Coenzyme F420:L-glutamate ligase is a bacterial enzyme that adds glutamate residues to the redox cofactor F420. The site considered here consists of two helical stretches and their adjoining loops, where alanines and larger nonpolar side chains lie among charged residues.

Target sequence: MELEAAVRGRRSIRKFSDRKVPGVLVEEILDAARWAPSWGNTQPWELDVITGAPLEAFRAANERMFAAGLAAAPDVPMPESWPAELKARYGDLGRTMLDLMGIDRADKDARNQLYARMAGLFGAPCLIVVSIPREVSLEYAMLDAGLVVQTICLLAHAKGLGTCIMAAAVRYPDLLRRIALIPENRRIVAAIAAGYPDPEYPLNRFARNRADLREIVRWVD

Starting sequence of the 66-residue minibinder: LEEFLMSLNDKEVVELVKALLDIADNFIKKNPDMSLEGKVKAFDVQLDKIGIAFKYYLKGKAKRAQ

Here is the predicted structure of the unmutated complex.
Amino acid sequence: MELEAAVRGRRSIRKFSDRKVPGVLVEEILDAARWAPSWGNTQPWELDVITGAPLEAFRAANERMFAAGLAAAPDVPMPESWPAELKARYGDLGRTMLDLMGIDRADKDARNQLYARMAGLFGAPCLIVVSIPREVSLEYAMLDAGLVVQTICLLAHAKGLGTCIMAAAVRYPDLLRRIALIPENRRIVAAIAAGYPDPEYPLNRFARNRADLREIVRWVD
Amino acid sequence: LEEFLMSLNDKEVVELVKALLDIADNFIKKNPDMSLEGKVKAFDVQLDKIGIAFKYYLKGKAKRAQ
Repeated sequence: MELEAAVRGRRSIRKFSDRKVPGVLVEEILDAARWAPSWGNTQPWELDVITGAPLEAFRAANERMFAAGLAAAPDVPMPESWPAELKARYGDLGRTMLDLMGIDRADKDARNQLYARMAGLFGAPCLIVVSIPREVSLEYAMLDAGLVVQTICLLAHAKGLGTCIMAAAVRYPDLLRRIALIPENRRIVAAIAAGYPDPEYPLNRFARNRADLREIVRWVD
Repeated sequence: LEEFLMSLNDKEVVELVKALLDIADNFIKKNPDMSLEGKVKAFDVQLDKIGIAFKYYLKGKAKRAQ
């Protein structure tokens, strides 16, 4: 697949098929993704690939903890708010998704069902957990993590695999630590749900918005 | 207990985890006035047991793969 085609075609997948993901395919993706750049080539990331029985156990626990109303306690705090322009982009995405699903914004139960699917990782058969050492600077290591995460997502797409970077997978980091045996000295910073996409699901097909180039680029010449 | 956990197959370890989670769910259902802190504690107790189960299940699985 051409590089630009992968960049333009990669999207967040919100429903996965039952098809198993071959371990060799994940290994090929990750072997290539480790060429992502980092500050000082420090490569602060460690990747835990969770499939099979461990993933099924994690999904069951994550879903039940979410349904019980347990507050998120991620190792990296979620943003409390956004400036108005960024908040508007976030709101536009949410409206588009609800409209495509035929969900009335006032229908709390229907919205909660959509959010509950997130706790189930949209049915993904593979989860890739990204951690960094607790002792490194969070700001620079988060940039490094973003570089490796996007590299994984692009390579996955080029090989016909869908991905979704999911905050819902890192709400309960102690759950991940217990099931995947991730050490306490690691900060869990991101997780990627991976699997073959369901091509007919509306949230896998909708037109995505990007701000006009002139809104984000200024030339200083 | 360790030998039992090390012998679990994939299906059995998932059923064990679900049974442990059911204990927390049932405890919460029987105590409808439970605080959020109480619910966190109820799940934390089961997560500790789940962590022990996976420690030995994965060790046993690795041994059988030799």

All structures and outcomes below were computed, and none was tested by experiment.

In the starting model, binder helix 2 ran along the target from Ala53 to Arg64. Helix 3 touched the same stretch, along with target Met65, Ala68, Leu70 and a second stretch from Leu175 to Leu181. Each mutant was made from the best design so far, called the reference, and compared with it.

## Mutant 1: D25V

With D25V, predicted binding was stronger. Asp25, in binder helix 2, had formed a salt bridge with target Arg64, whereas valine only grazed Arg64 and Ala68. Nearby contacts shifted: binder Lys18 traded a backbone hydrogen bond to Arg64 for packing against it, and binder Leu21 moved from target Ala60 to Met65. Since binder Asp22 already paired with Arg64, a second carboxylate may have been worth less than this repacking. Val25 was carried forward.

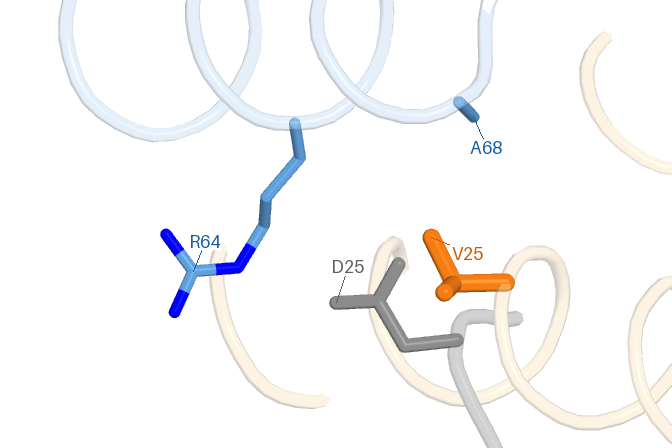
D25V beside target Arg64 and Ala68, with the old side chain in gray, the new one in orange and target residues in blue. The close-ups each come from a single predicted structure, whose polar contacts are dashed; the description keeps to bonds found in a majority of the models.

## Mutant 2: L58M

L58M left predicted affinity essentially unchanged. Leu58, in binder helix 3, had rested against target Leu181, and methionine kept that contact while also reaching Pro54. Either nonpolar side chain seemed to serve, with methionine's greater flexibility perhaps offsetting its extra reach. The reference kept leucine.

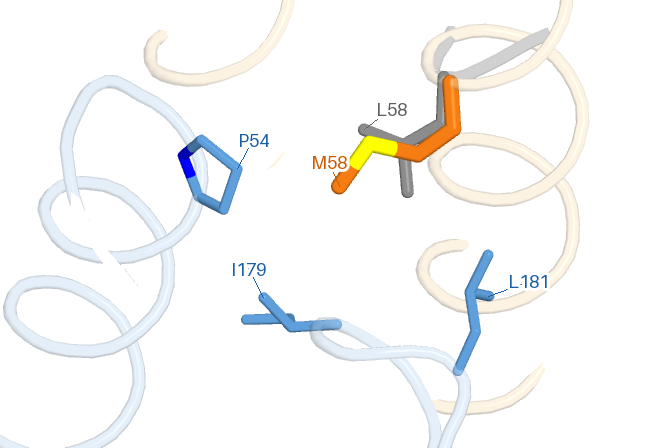
L58M with target Pro54, Ile179 and Leu181.

## Mutant 3: D48K

D48K was predicted to destabilize the complex greatly. Asp48, in binder helix 3, had made a salt bridge with target Arg178. The mutant could not be placed reliably, so its contacts were unknown, but lysine would be expected to turn that attraction into repulsion. Asp48 stayed.

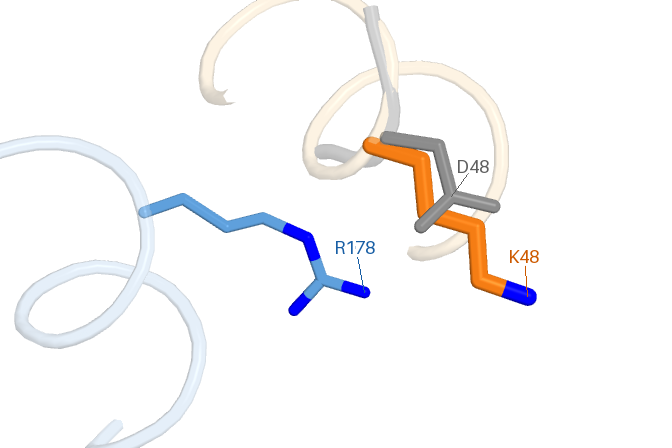
D48K laid onto the reference pose, beside target Arg178.

## Mutant 4: K18N

Predicted binding was much weaker with K18N. Lys18, in binder helix 2, had lain against target Ala60 and Arg64. The shorter asparagine exchanged this packing for a hydrogen bond to Arg64, and binder Leu21 lost target Met65. Neither that bond nor a new salt bridge from binder Asp44 to target Arg178 appeared to compensate, and asparagine's poor fit to helices may have added to the cost. The replacement was dropped.

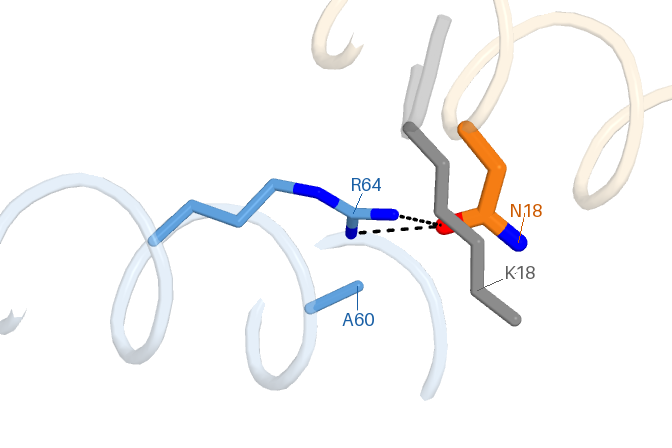
K18N with target Ala60 and Arg64.

## Mutant 5: K18Q

K18Q gave lower predicted affinity. Glutamine preserved the packing against target Ala60 and Arg64, which may be why it cost less than asparagine, but binder Leu21 again lost target Met65. Lysine's length or charge may have mattered; the contacts did not settle which. Lys18 remained.

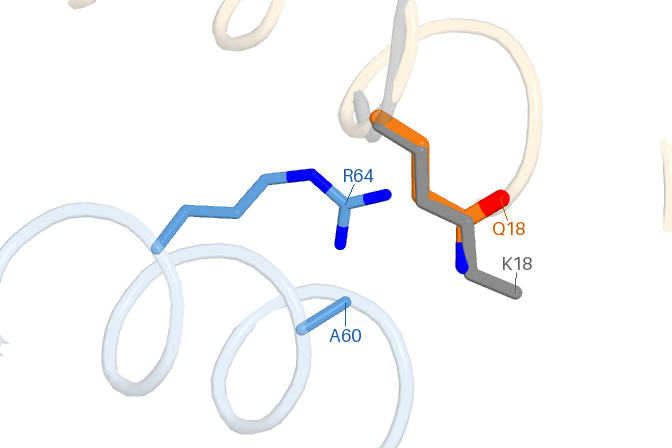
K18Q with target Ala60 and Arg64.

## Mutant 6: K18Y+G51Y+Y57I

For K18Y+G51Y+Y57I, predicted binding was much weaker, and no dependable arrangement emerged. Binder Lys18 had packed against target Ala60 and Arg64. In helix 3, Gly51 had only brushed target Arg178 and Leu181, and Tyr57 had skimmed Ala53 and Pro54. The sensitivity of position 18 made K18Y a plausible cause, but the effects could not be separated. The reference stood.

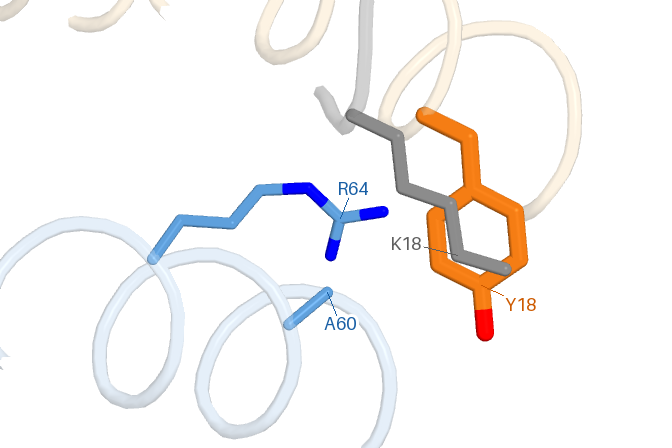
K18Y with target Ala60 and Arg64.

## Mutant 7: L36Q

L36Q was predicted to stabilize the complex greatly. Leu36, in binder helix 3, had made no persistent contact with the target. Glutamine hydrogen-bonded to the backbone of target Gly69 and Ala71 and packed against Ala71. Binder Lys39 also gained a hydrogen bond to the backbone of target Ala68 and contact with Leu70.

Loops often leave backbone polar groups available, and an amide can pair with them where leucine cannot. Glutamine probably fastened this part of the helix to the target loop in that way. The mutant became the reference.

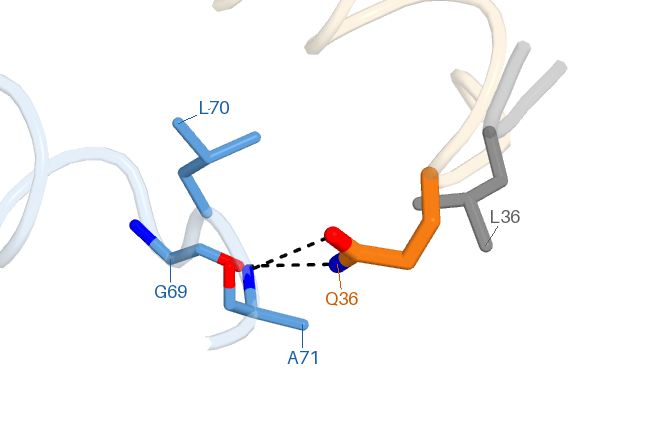
L36Q beside target Gly69, Leu70 and Ala71.

## Mutant 8: K18N+Q36L+I50V

Predicted affinity was far lower for K18N+Q36L+I50V. Restoring binder Leu36 removed the hydrogen bonds to target Gly69 and Ala71, and binder Lys39 lost its bond to Ala68. Asn18 hydrogen-bonded to target Arg64 but gave up Ala60, while the shorter Val50 in helix 3 scarcely reached target Ile179. Asn18 and Leu36 had each been unfavorable alone, leaving the share of I50V uncertain. None was kept.

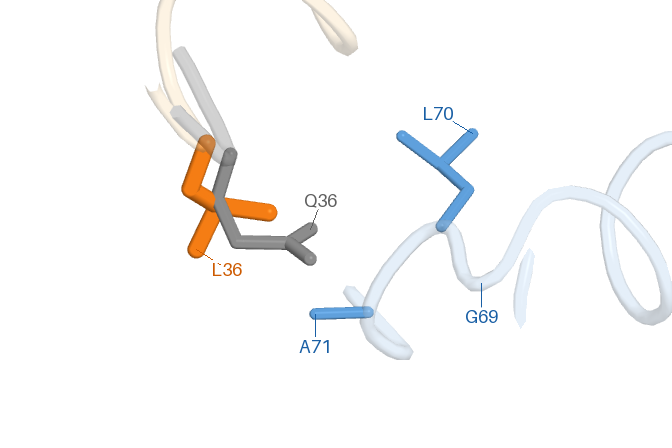
Q36L beside target Gly69, Leu70 and Ala71.

## Mutant 9: D10F+V14R+F43V

D10F+V14R+F43V made predicted binding much weaker and left the binder's position uncertain. In binder helix 2, Asp10 had touched target Ala53, and Val14 had touched Ala53 and Glu56. Phe43 in helix 3 had covered target Met65, Ala68 and Leu70. Larger residues may have crowded Ala53, or valine may have been too small to replace the ring. The set was discarded.

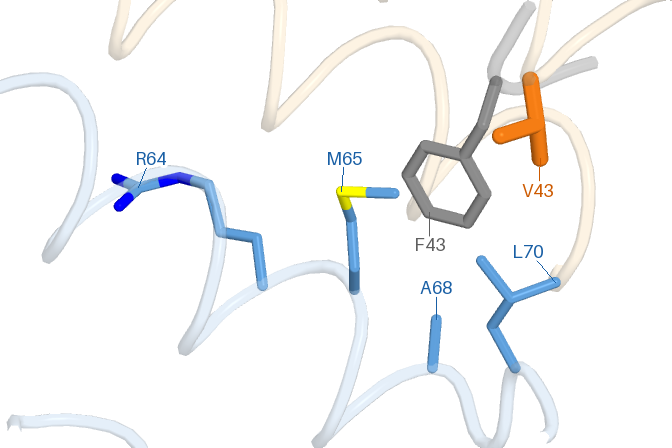
F43V laid onto the reference pose, with target Arg64, Met65, Ala68 and Leu70.

## Mutant 10: A19K+Q36L+F54M

A19K+Q36L+F54M was predicted to destabilize the complex severely, and gave no trustworthy bound structure. Ala19 in binder helix 2 had had no lasting target contact, whereas Phe54 in helix 3 had lain against target Pro54, Ala57 and Ile179. Losing the hydrogen bonds of binder Gln36 could have accounted for the result, so little could be inferred about the other replacements. The reference was unchanged.

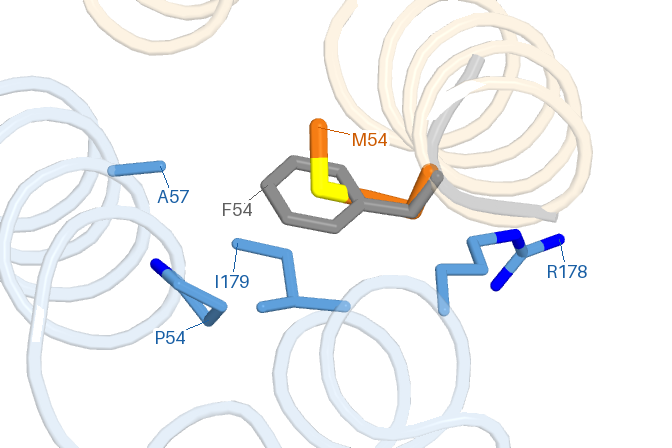
F54M laid onto the reference pose, with target Pro54, Ala57, Arg178 and Ile179.

## Mutant 11: G51Y+F54M+Y57F

Predicted affinity was higher for G51Y+F54M+Y57F, all in binder helix 3. Tyr51 packed against target Arg178 and Leu181, which glycine had hardly reached. Met54 kept target Pro54 and Ile179 but lost Ala57, and Phe57 met Ala53 where tyrosine had met Pro54. Binder Leu47 lost its backbone hydrogen bond to Arg178.

Filling the space beside a glycine could have improved both packing and helix stability, although no single replacement could be credited. All three were carried forward.

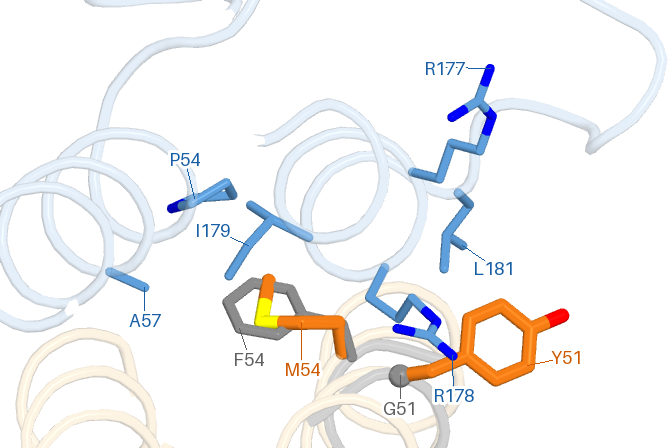
F54M and G51Y with target Pro54, Ala57, Arg177, Arg178, Ile179 and Leu181.

## Mutant 12: F43I+I50E+Y51M

With F43I+I50E+Y51M, predicted binding was far weaker, and the complex could not be modelled with confidence. Binder helix 3 lost the Phe43 ring beside target Met65, Ala68 and Leu70, and the Tyr51 ring beside Arg178 and Leu181. Glutamate also introduced a charge where Ile50 had met target Ile179. Reduced packing and the cost of burying a carboxylate were both possible causes. None was retained.

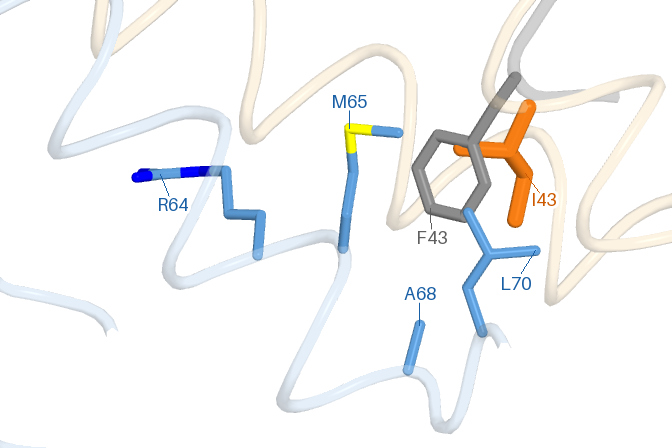
F43I laid onto the reference pose, with target Arg64, Met65, Ala68 and Leu70.

## Mutant 13: I28M+K39G+L47P

I28M+K39G+L47P lowered predicted affinity sharply and yielded no reliable placement. Ile28 in binder helix 2 had only grazed target Ala68. In helix 3, Lys39 had bonded to the Ala68 backbone, and Leu47 had nestled against target Asp174, Leu175 and Arg178. Glycine loosens helices and proline interrupts their hydrogen bonding, so the helix may have suffered along with its contacts. The reference stood.

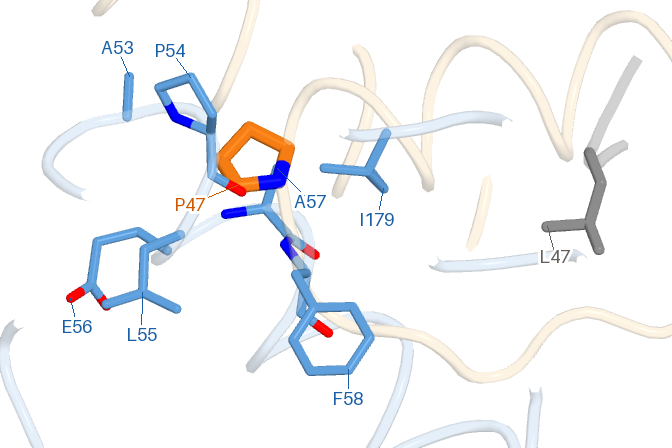
L47P laid onto the reference pose, with target Ala53 through Phe58 and Ile179.

## Mutant 14: D22E+K39I+V40S

D22E+K39I+V40S was predicted to destabilize the complex greatly, leaving the new contacts unresolved. Glutamate kept the charge of binder Asp22 but may have misplaced it relative to target Arg64. In helix 3, isoleucine lacked the amino group with which Lys39 had bonded to target Ala68, while Val40 had made only glancing contact with target Leu70. The individual costs were unknown, and the set was dropped.

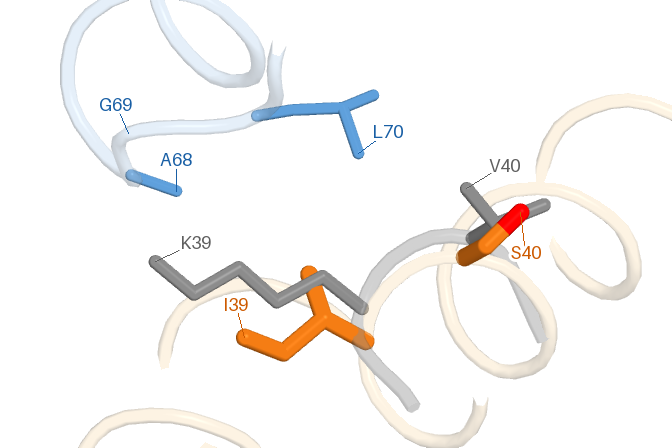
K39I and V40S laid onto the reference pose, beside target Ala68, Gly69 and Leu70.

## Mutant 15: D22Y

D22Y gave much weaker predicted binding, with no well-defined position on the target. Asp22 in binder helix 2 had both packed against target Arg64 and formed a salt bridge with it. A bulky, neutral tyrosine probably deprived that arginine of its remaining acidic partner on the binder. Asp22 stayed.

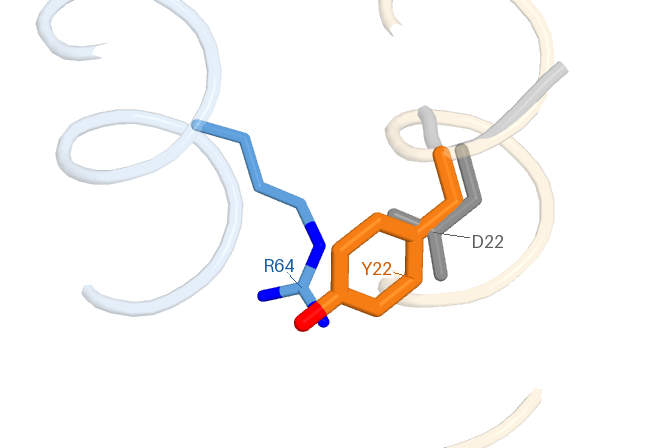
D22Y laid onto the reference pose, beside target Arg64.

## Mutant 16: Q36L

Predicted affinity was far lower with Q36L alone. Leucine lost the hydrogen bonds to the backbone of target Gly69 and Ala71 and merely brushed Ala71, while binder Lys39 again lost its bond to Ala68. This mirrored mutant 7, suggesting that Gln36 also helped hold Lys39 in place. Glutamine was retained.

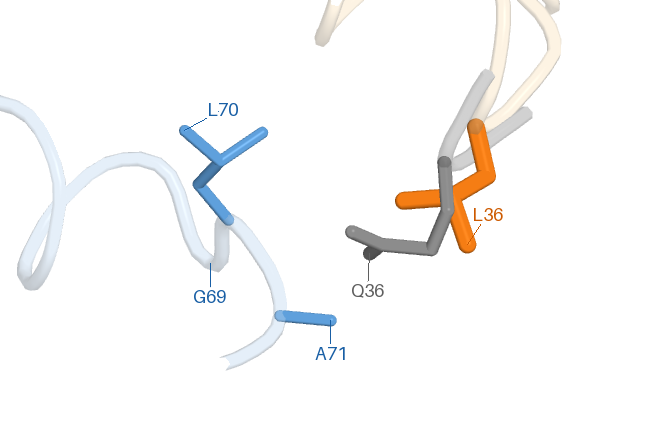
Q36L with target Gly69, Leu70 and Ala71.

## Mutant 17: K18Q+V25W+I28Y

For K18Q+V25W+I28Y, all in binder helix 2, predicted binding was much weaker. Trp25 reached beyond target Arg64 to Ala67 and Ala68, and Tyr28 settled against Ala68. However, Gln18 kept only a faint contact with target Ala60, and binder Leu21, Asp22 and Leu47 lost packing against Met65, Arg64 and Asp174, respectively. The large rings may have gained contact at the expense of the wider fit, adding to the cost seen with K18Q alone. The set was not kept.

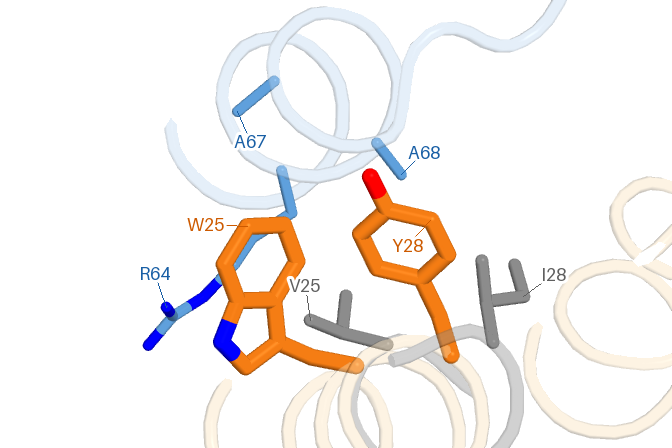
V25W and I28Y with target Arg64, Ala67 and Ala68.

## The final design and the target's preferences

The best design overall was mutant 11, carrying D25V+L36Q+G51Y+F54M+Y57F. Its predicted binding was much stronger than that of the start, and its interface was modelled with confidence.

Final sequence: LEEFLMSLNDKEVVELVKALLDIAVNFIKKNPDMSQEGKVKAFDVQLDKIYIAMKYFLKGKAKRAQ

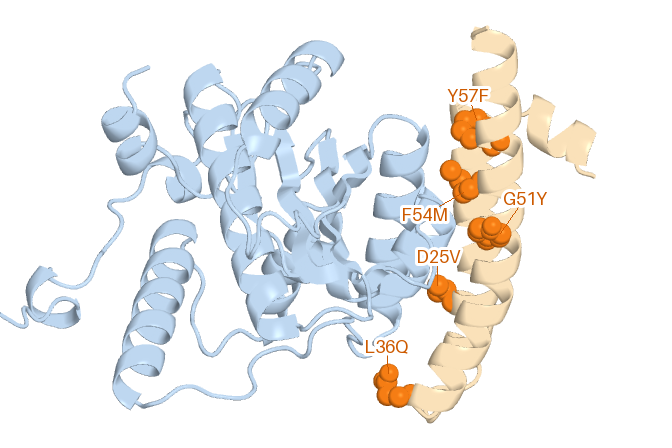
The whole final complex, with the target in pale blue, the binder in pale orange and side chains that differ from the start as orange spheres.

The predictions favored a nonpolar binding face with well-placed polar partners. Binder Gln36, the clearest case, hydrogen-bonded to the target loop backbone, with Lys39 bonding to target Ala68 beside it. Aspartates were favored at binder positions 22 and 48, opposite target Arg64 and Arg178. Lysine was preferred at 18, and valine over aspartate at 25.

The modelled packing rested on binder Leu21 and Phe43 around target Met65, and on Leu47, Ile50, Tyr51 and Met54 around target Arg178 and Ile179, although none of these was tested alone. Position 58 accepted leucine or methionine.

The predictions disfavored leucine at 36, shorter neutral amides at 18, tyrosine at 22 and a positive charge at 48. On the less direct evidence of combined replacements, they also argued against smaller side chains at 43, a charge at 50, large rings at 25 and 28, and introducing glycine or proline into helix 3.